Antibody variants against a Burkholderiaceae zinc finger protein

An arginine flanked by two nearby acidic residues was the most distinctive feature of this site on the target, a zinc finger Ogr/Delta-type domain-containing protein from Burkholderiaceae. The binder was an antibody Fv. All structures and binding changes described here were computed, not observed.

Target sequence: MKEKQESCPLCGSQAAARTRQGSYGQWVLYACDNPQCGPVEISTKARRSLREPARQAELRALARSSREHGKVPRVGFDGPRGELYVEFD

Starting design: VH: EVQLVQSGAEVKKPGESLKISCKGSGYLFLYQRIGWVRQMPGKGLEWMGIIFPIFSDTRYSPSFQGQVTISADKSITTAYLQWSSLKASDTAMYYCARVRYFRGSPAFDLWGQGTLVTVSS VL: DIVMTQTPLSSPVTLGQPASISCRSSQSLVDNEGSTRLSWLQQRPGQPPRLLIYEASNRFSGVPDRFSGSGAGTDFTLKISRVEAEDVGVYYCMQTLEDPWTFGGGTKVEIK

Predicted complex (target, then binder):
């Protein structure tokens, strides 16, 4: 995995970002440690859809809640419907 | 325990309103879509529509667009299906079901027990 | 709308014998990423449906290995290798490629 510092797509804070190849293309794990956010894995396609501040805010709350439960949410993109989805592993 | 629990059976008259509920528990309700499925007596399954609770995004089957309203209350992890004016042809079993994505492919992986709605004069 | 056609409508089967259920879609169910948007559901008498197979061929958690799904594109098959009494019910295929999501008409499996 390649790791570099990038802005977290949910909160804008600098985070370690690791890219992997997975189902439905490329995914980036953002190891965000902002107290109002948390670690999140996002497909590159889903990242393009995360432009709205209101959706970013809801997903920040997801990341924070997931961290409290020891989980990392995965945010993907359902191409046929043109919409985001969330899963956990 | 991960489950969807639906409100109880209803007996109504044509023209009356109705709102039935589907409460999710044991999982992060806001972040998984809930669909509604109708099964008329002795018939197959029909997709009515779907809601993504966190964004309140709804989609309807064309057959049900304008006939029902799908909504959710985030604070009590509950989805709803409602009619403003019931018809006798609305007599059916109504299921809610959770959508899960498996490698980006959605499927209904968890089903409520069903709510029987009977509409008769 | 994607039309889902199931055959047969009814499949009477002797206990311990195989059953095979066919589902045909009016167009390919493969999405741009190569995923097949086809699932199989079982509805036992008096019960809600439950998921058996997702993405055409993957068994859902807790589903016995006597159930298998196959096919691609537009033609799909659900097989039960040895039918048991608890397998009585109606089986539906379902596509989730495009709205409205649609089901096959169902195949009733029963013991003869």
């Amino acid at each position: 995995m390649k790791e570099k510092q990038e802005s977290c797509p949910l909160c804008g804070s600098q985070a370690a970002a690791r890219t992997r190849q997975g189902s439905y293309g490329q995914w980036v794990l953002y190891a965000c440690d902002n107290p109002q956010c948390g670690p999140v894995e996002i497909s590159t396609k889903a990242r393009r859809s995360l432009r709205e501040p209101a959706r970013q805010a809801e997903l920040r709350a997801l990341a924070r809640s997931s961290r409290e439960h020891g989980k990392v949410p995965r945010v993907g993109f359902d191409g046929p419907r043109g919409e985001l989805y969330v899963e956990f592993d | 325990e991960v489950q969807l629990v639906q409100s109880g059976a209803e007996v109504k008259k044509p023209g009356e309103s109705l709102k039935i509920s589907c409460k999710g528990s044991g999982y992060l309700f806001l972040y998984q879509r809930i669909g509604w499925v109708r099964q008329m007596p002795g018939k197959g399954l029909e997709w009515m529509g779907i809601i993504f609770p966190i964004f309140s995004d709804t989609r309807y089957s064309p057959s049900f667009q304008g006939q029902v309203t799908i909504s959710a209350d985030k604070s009590i992890t509950t989805a709803y299906l409602q009619w403003s004016s019931l018809k006798a042809s609305d007599t059916a079993m109504y299921y809610c079901a959770r959508v899960r994505y498996f490698r980006g492919s959605p499927a209904f992986d968890l089903w409520g027990q069903g709510t029987l709605v009977t509409v008769s004069s | 709308d994607i039309v889902m056609t199931q055959t047969p409508l009814s499949s009477p089967v002797t206990l311990g014998q195989p059953a095979s259920i066919s589902c045909r879609s009016s167009q390919s169910l493969v999405d741009n990423e190569g995923s097949t948007r086809l699932s199989w559901l079982q509805q036992r008498p008096g019960q809600p449906p439950r998921l058996l197979i997702y993405e055409a061929s993957n068994r859902f958690s807790g589903v016995p290995d006597r159930f298998s799904g196959s096919g691609a594109g537009t033609d799909f098959t659900l097989k039960i290798s040895r039918v048991e009494a608890e397998d009585v019910g109606v089986y539906y295929c379902m596509q989730t490629l495009e709205d409205p999501w649609t089901f096959g008409g169902g195949t009733k499996v029963e013991i003869k």

Numbering is sequential along each chain. Binder residues are marked HC (heavy chain) or LC (light chain), and unmarked residues belong to the target. The starting design served as the first working design.

The first design tried LC Asp31Ala, and predicted binding held about steady. The aspartate in CDR-L1 had only grazed target Pro80, whereas alanine rested against it. That small nonpolar contact apparently added little, and the substitution was not kept.

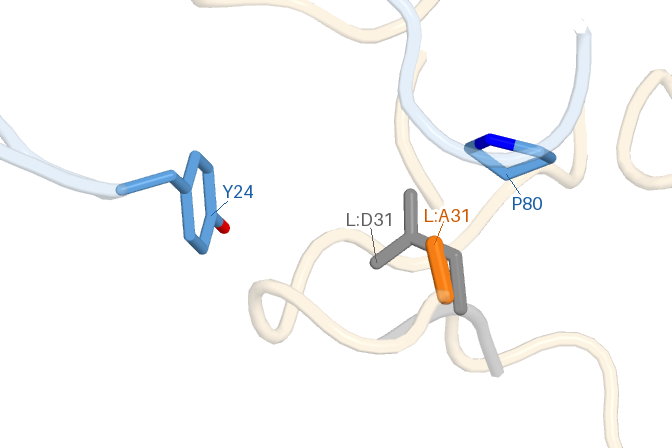
LC Asp31Ala near target Tyr24 and Pro80, with the old side chain gray, the new one orange and target residues blue. Dashes in these pictures mark polar contacts in a single prediction; the text follows the consensus of the predictions, so the two can differ.

HC Tyr101Arg was predicted to weaken binding. This CDR-H3 tyrosine had lain against target Asp78, Tyr85 and Glu87, hydrogen bonding to Asp78 and, through its backbone, to Glu87. Arginine formed salt bridges with both acids but no longer packed against Glu87. Elsewhere, some new packing appeared, while HC Gln32 lost its hydrogen bond to the Val86 backbone. Complementary charge seemed a poor replacement for the aromatic ring, so tyrosine stayed.

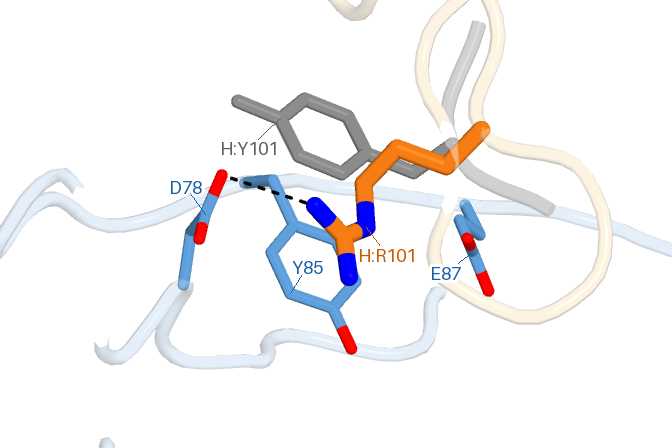
HC Tyr101Arg beside target Asp78, Tyr85 and Glu87.

The computed affinity with LC Glu98Gln roughly equalled that of the working design. Both side chains at this CDR-L3 position merely brushed target Arg81, so removing the charge probably had little to disturb. Glutamate was retained.

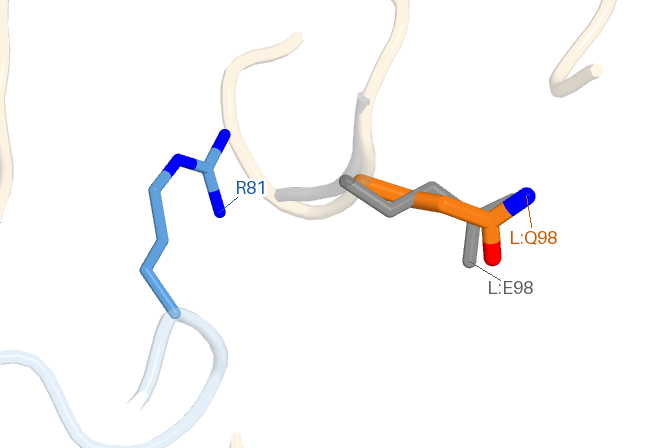
LC Glu98Gln near target Arg81.

The next substitution was HC Arg59Asn, and the predicted outcome was a large improvement in binding. The CDR-H2 arginine had packed against target Arg81 and Glu83, forming a salt bridge with the glutamate but bringing its own positive charge close to Arg81. Asparagine gave up those contacts and hydrogen bonded to Arg81 instead. Relief of repulsion likely outweighed the lost bridge, even though HC Arg33 now sat near Arg81 and stopped packing against Glu83. This became the working design.

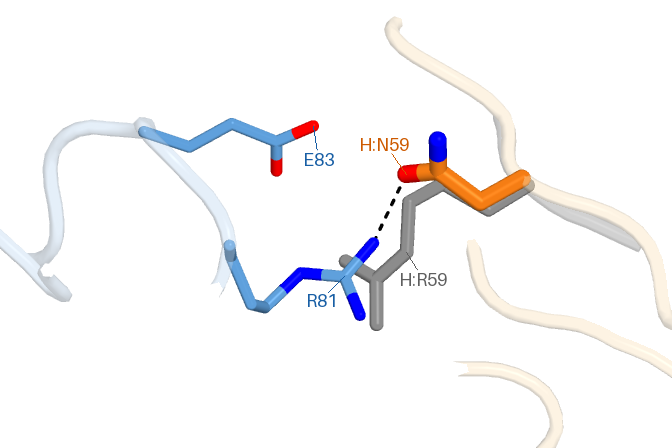
HC Arg59Asn beside target Arg81 and Glu83.

What HC Tyr101Arg did on this new background was sharply reduce predicted binding. The tyrosine had hydrogen bonded to target Asp78 and packed against Asp78 and Tyr85. The variant could not be placed reliably on the target, leaving its contacts unknown, but the result again suggested that the ring mattered. It was set aside.

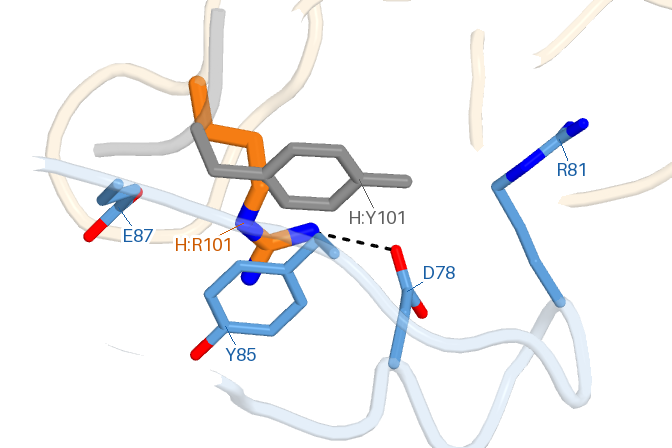
HC Tyr101Arg with target Asp78, Arg81, Tyr85 and Glu87.

Modeling suggested that, with LC Glu98Tyr, the binder retained about the same affinity. Neither residue made a lasting contact with the target, and the loss of packing between HC Arg103 and target Tyr24 carried no evident cost. The working design was unchanged.

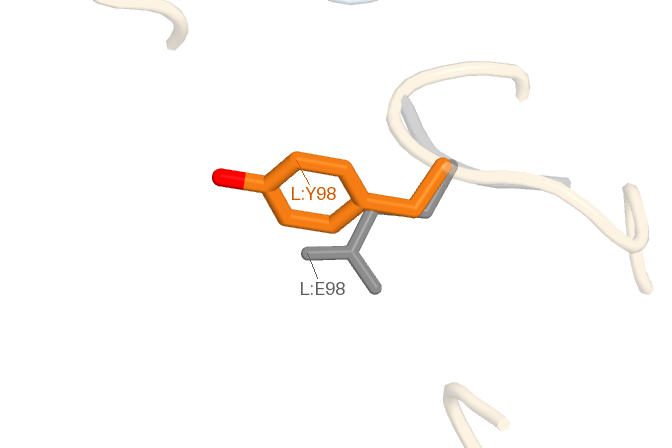
LC Glu98Tyr, with no target residue close enough to be drawn.

LC Asp99Glu was tried next, and modeled binding dropped. Both acids at this CDR-L3 position formed a salt bridge with target Arg81, but the longer glutamate also came near Glu83. Surrounding contacts shifted too, with HC Asn59 switching its hydrogen bond from Arg81 to Glu83. The extra length may have fitted poorly among these closely spaced charges, and aspartate stayed.

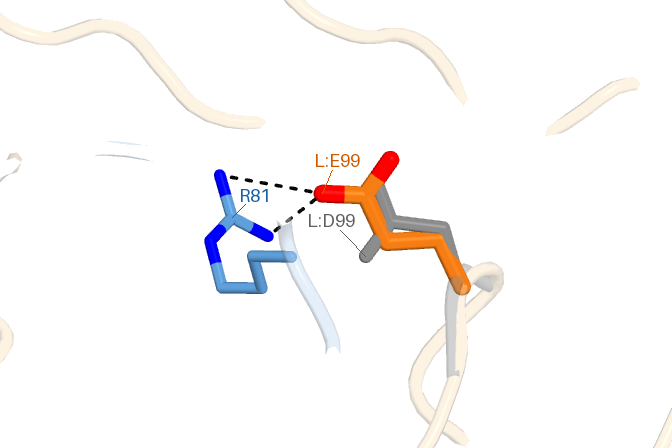
LC Asp99Glu beside target Arg81.

LC Arg37Met was predicted to weaken binding greatly. The CDR-L1 arginine had paired with target Asp78 and leaned against Pro80. Methionine offered a long, flexible chain without the charge, and no trustworthy bound structure emerged. The missing salt bridge was the likely cause, and the design was dropped.

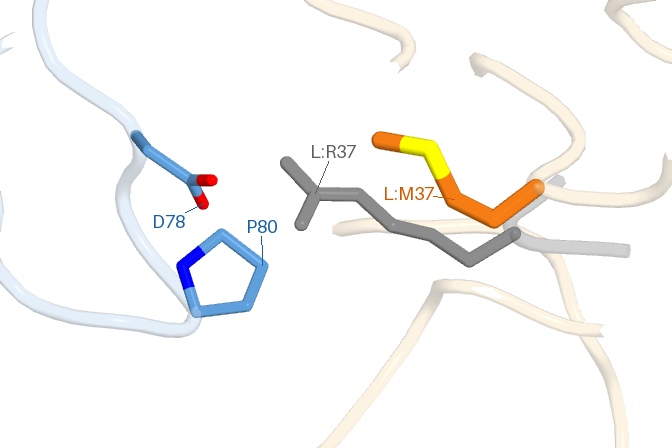
LC Arg37Met with target Asp78 and Pro80.

The computed affinity with LC Arg37Phe trailed that of the working design by a wide margin. Phenylalanine preserved the packing against target Pro80 but lost the Asp78 salt bridge, and new contacts elsewhere did not compensate. Together, the two nonpolar replacements implied that this position needed its positive charge. Arginine remained.

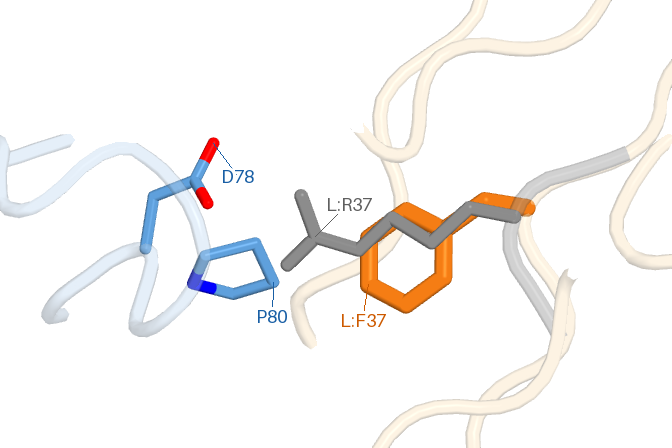
LC Arg37Phe with target Asp78 and Pro80.

Another design carried LC Trp101Asp, and the predicted outcome was an improvement in binding. The bulky CDR-L3 tryptophan had hardly engaged target Arg81, whereas aspartate formed a salt bridge with it. Among other shifts, HC Arg33 no longer crowded Arg81, HC Tyr101 gained a hydrogen bond to Glu83, and HC Asn59 lost its bond to Arg81. The new charge pair was the simplest explanation. This became the working design, with HC Arg59Asn still in place.

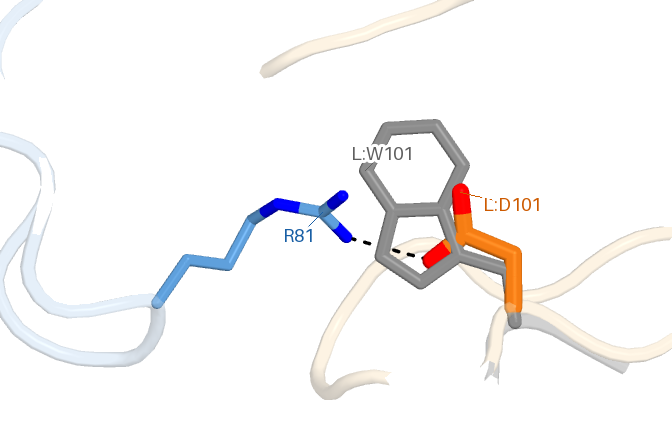
LC Trp101Asp beside target Arg81.

What HC Arg103Asp did was reduce predicted binding severely. This CDR-H3 arginine had hydrogen bonded through its backbone to target Ser23 and Glu87, and the variant gave no dependable complex. Backbone bonds alone did not explain the result, although an acid near Glu87 might have been repelled or have reshaped the loop. The substitution was discarded.

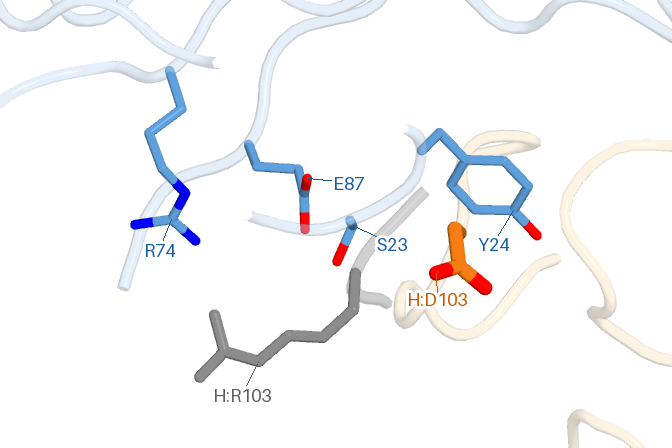
HC Arg103Asp laid onto the earlier design's pose, with target Ser23, Tyr24, Arg74 and Glu87.

Modeling suggested that LC Glu33Tyr left affinity about where it was. Both CDR-L1 residues packed against target Tyr24, and tyrosine added a hydrogen bond to Lys45. Meanwhile HC Phe52 lost its packing against Leu84, and HC Arg103 lost its backbone bond to Ser23. Gains and losses may have cancelled, and glutamate stayed.

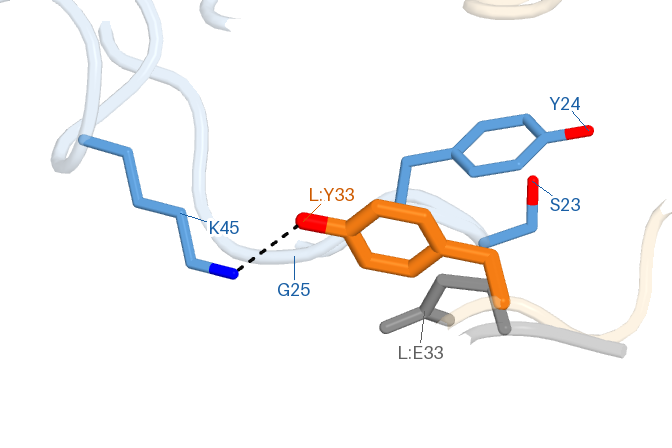
LC Glu33Tyr near target Ser23, Tyr24, Gly25 and Lys45.

When HC Ile54Glu was tried, modeled binding fell steeply. The CDR-H2 isoleucine had rested against Glu58 on a target helix. Glutamate kept that contact but set one negative charge beside another, and HC Phe52 lost its packing against Leu84. Repulsion was the probable cause, a reminder that a nonpolar side chain can be a suitable neighbor for a charged one. Isoleucine was retained.

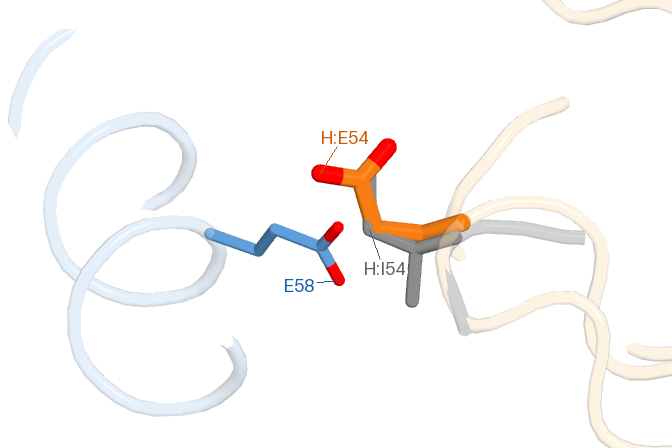
HC Ile54Glu beside target Glu58.

HC Phe55Tyr was predicted to strengthen binding. This CDR-H2 phenylalanine had lain across target Arg55, Glu58 and Leu59. Tyrosine kept all of that packing and added a hydrogen bond to the Arg55 backbone, presumably through its hydroxyl. The substitution was carried into the working design.

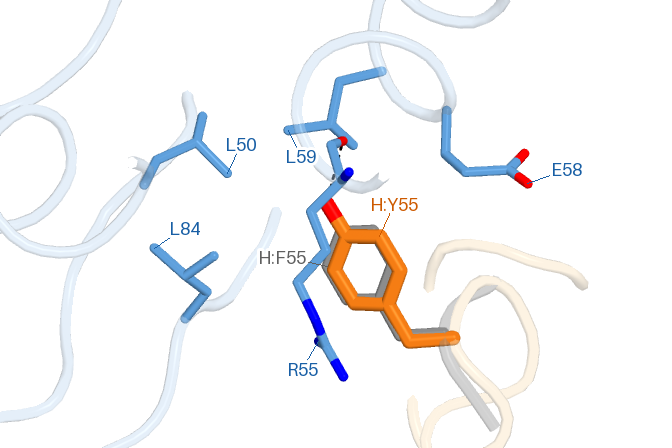
HC Phe55Tyr with target Leu50, Arg55, Glu58, Leu59 and Leu84.

The computed affinity with HC Asp57Trp fell far short of that of the working design. The CDR-H2 aspartate had formed a salt bridge with target Arg55, while the variant's position on the target was too uncertain to interpret. Lost charge, added bulk or both could have been responsible, and aspartate stayed.

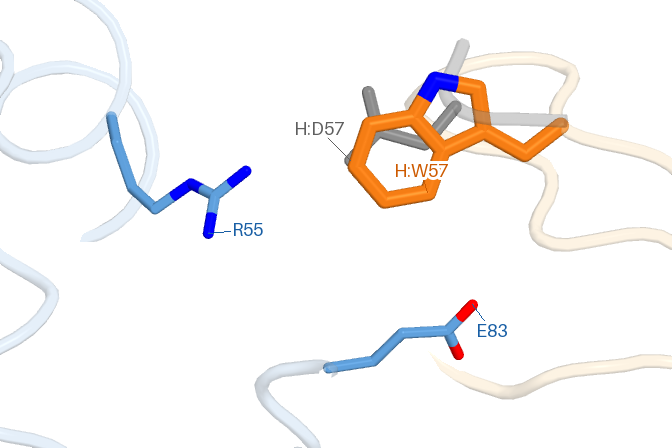
HC Asp57Trp with target Arg55 and Glu83.

The best design overall was HC Arg59Asn + LC Trp101Asp + HC Phe55Tyr. It was predicted to bind far better than the starting design, and its interface was modeled with confidence.

Final design: VH: EVQLVQSGAEVKKPGESLKISCKGSGYLFLYQRIGWVRQMPGKGLEWMGIIFPIYSDTNYSPSFQGQVTISADKSITTAYLQWSSLKASDTAMYYCARVRYFRGSPAFDLWGQGTLVTVSS VL: DIVMTQTPLSSPVTLGQPASISCRSSQSLVDNEGSTRLSWLQQRPGQPPRLLIYEASNRFSGVPDRFSGSGAGTDFTLKISRVEAEDVGVYYCMQTLEDPDTFGGGTKVEIK

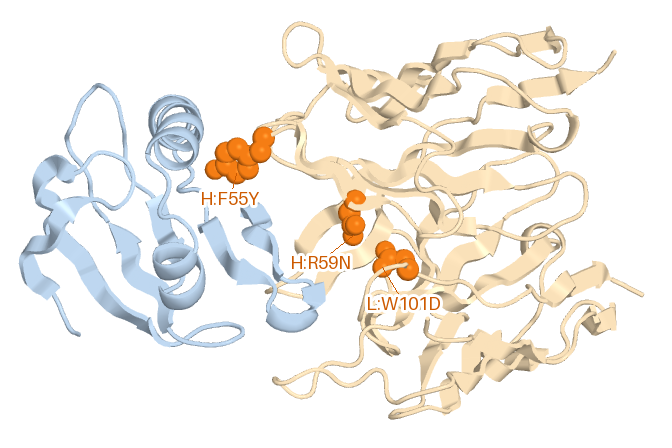
The final complex, with the target pale blue, the binder pale orange and side chains that differ from the start shown as orange spheres.

Taken together, the predictions favored a binder that matched the target's charges locally. Around target Arg81, they preferred aspartates at LC 99 and LC 101, and neutral asparagine over arginine at HC 59. Target Asp78 was best served by arginine at LC 37 and tyrosine at HC 101, whose ring also covered Tyr85. Along the helix bearing Arg55 and Glu58, the preferred set was nonpolar isoleucine at HC 54, tyrosine at HC 55 and a small acid at HC 57. LC 31, LC 33 and LC 98 tolerated the substitutions tried. The predictions argued against acids at HC 54 or HC 103, a longer acid at LC 99, arginine at HC 101, and trading the salt bridges of LC 37 or HC 57 for hydrophobic side chains.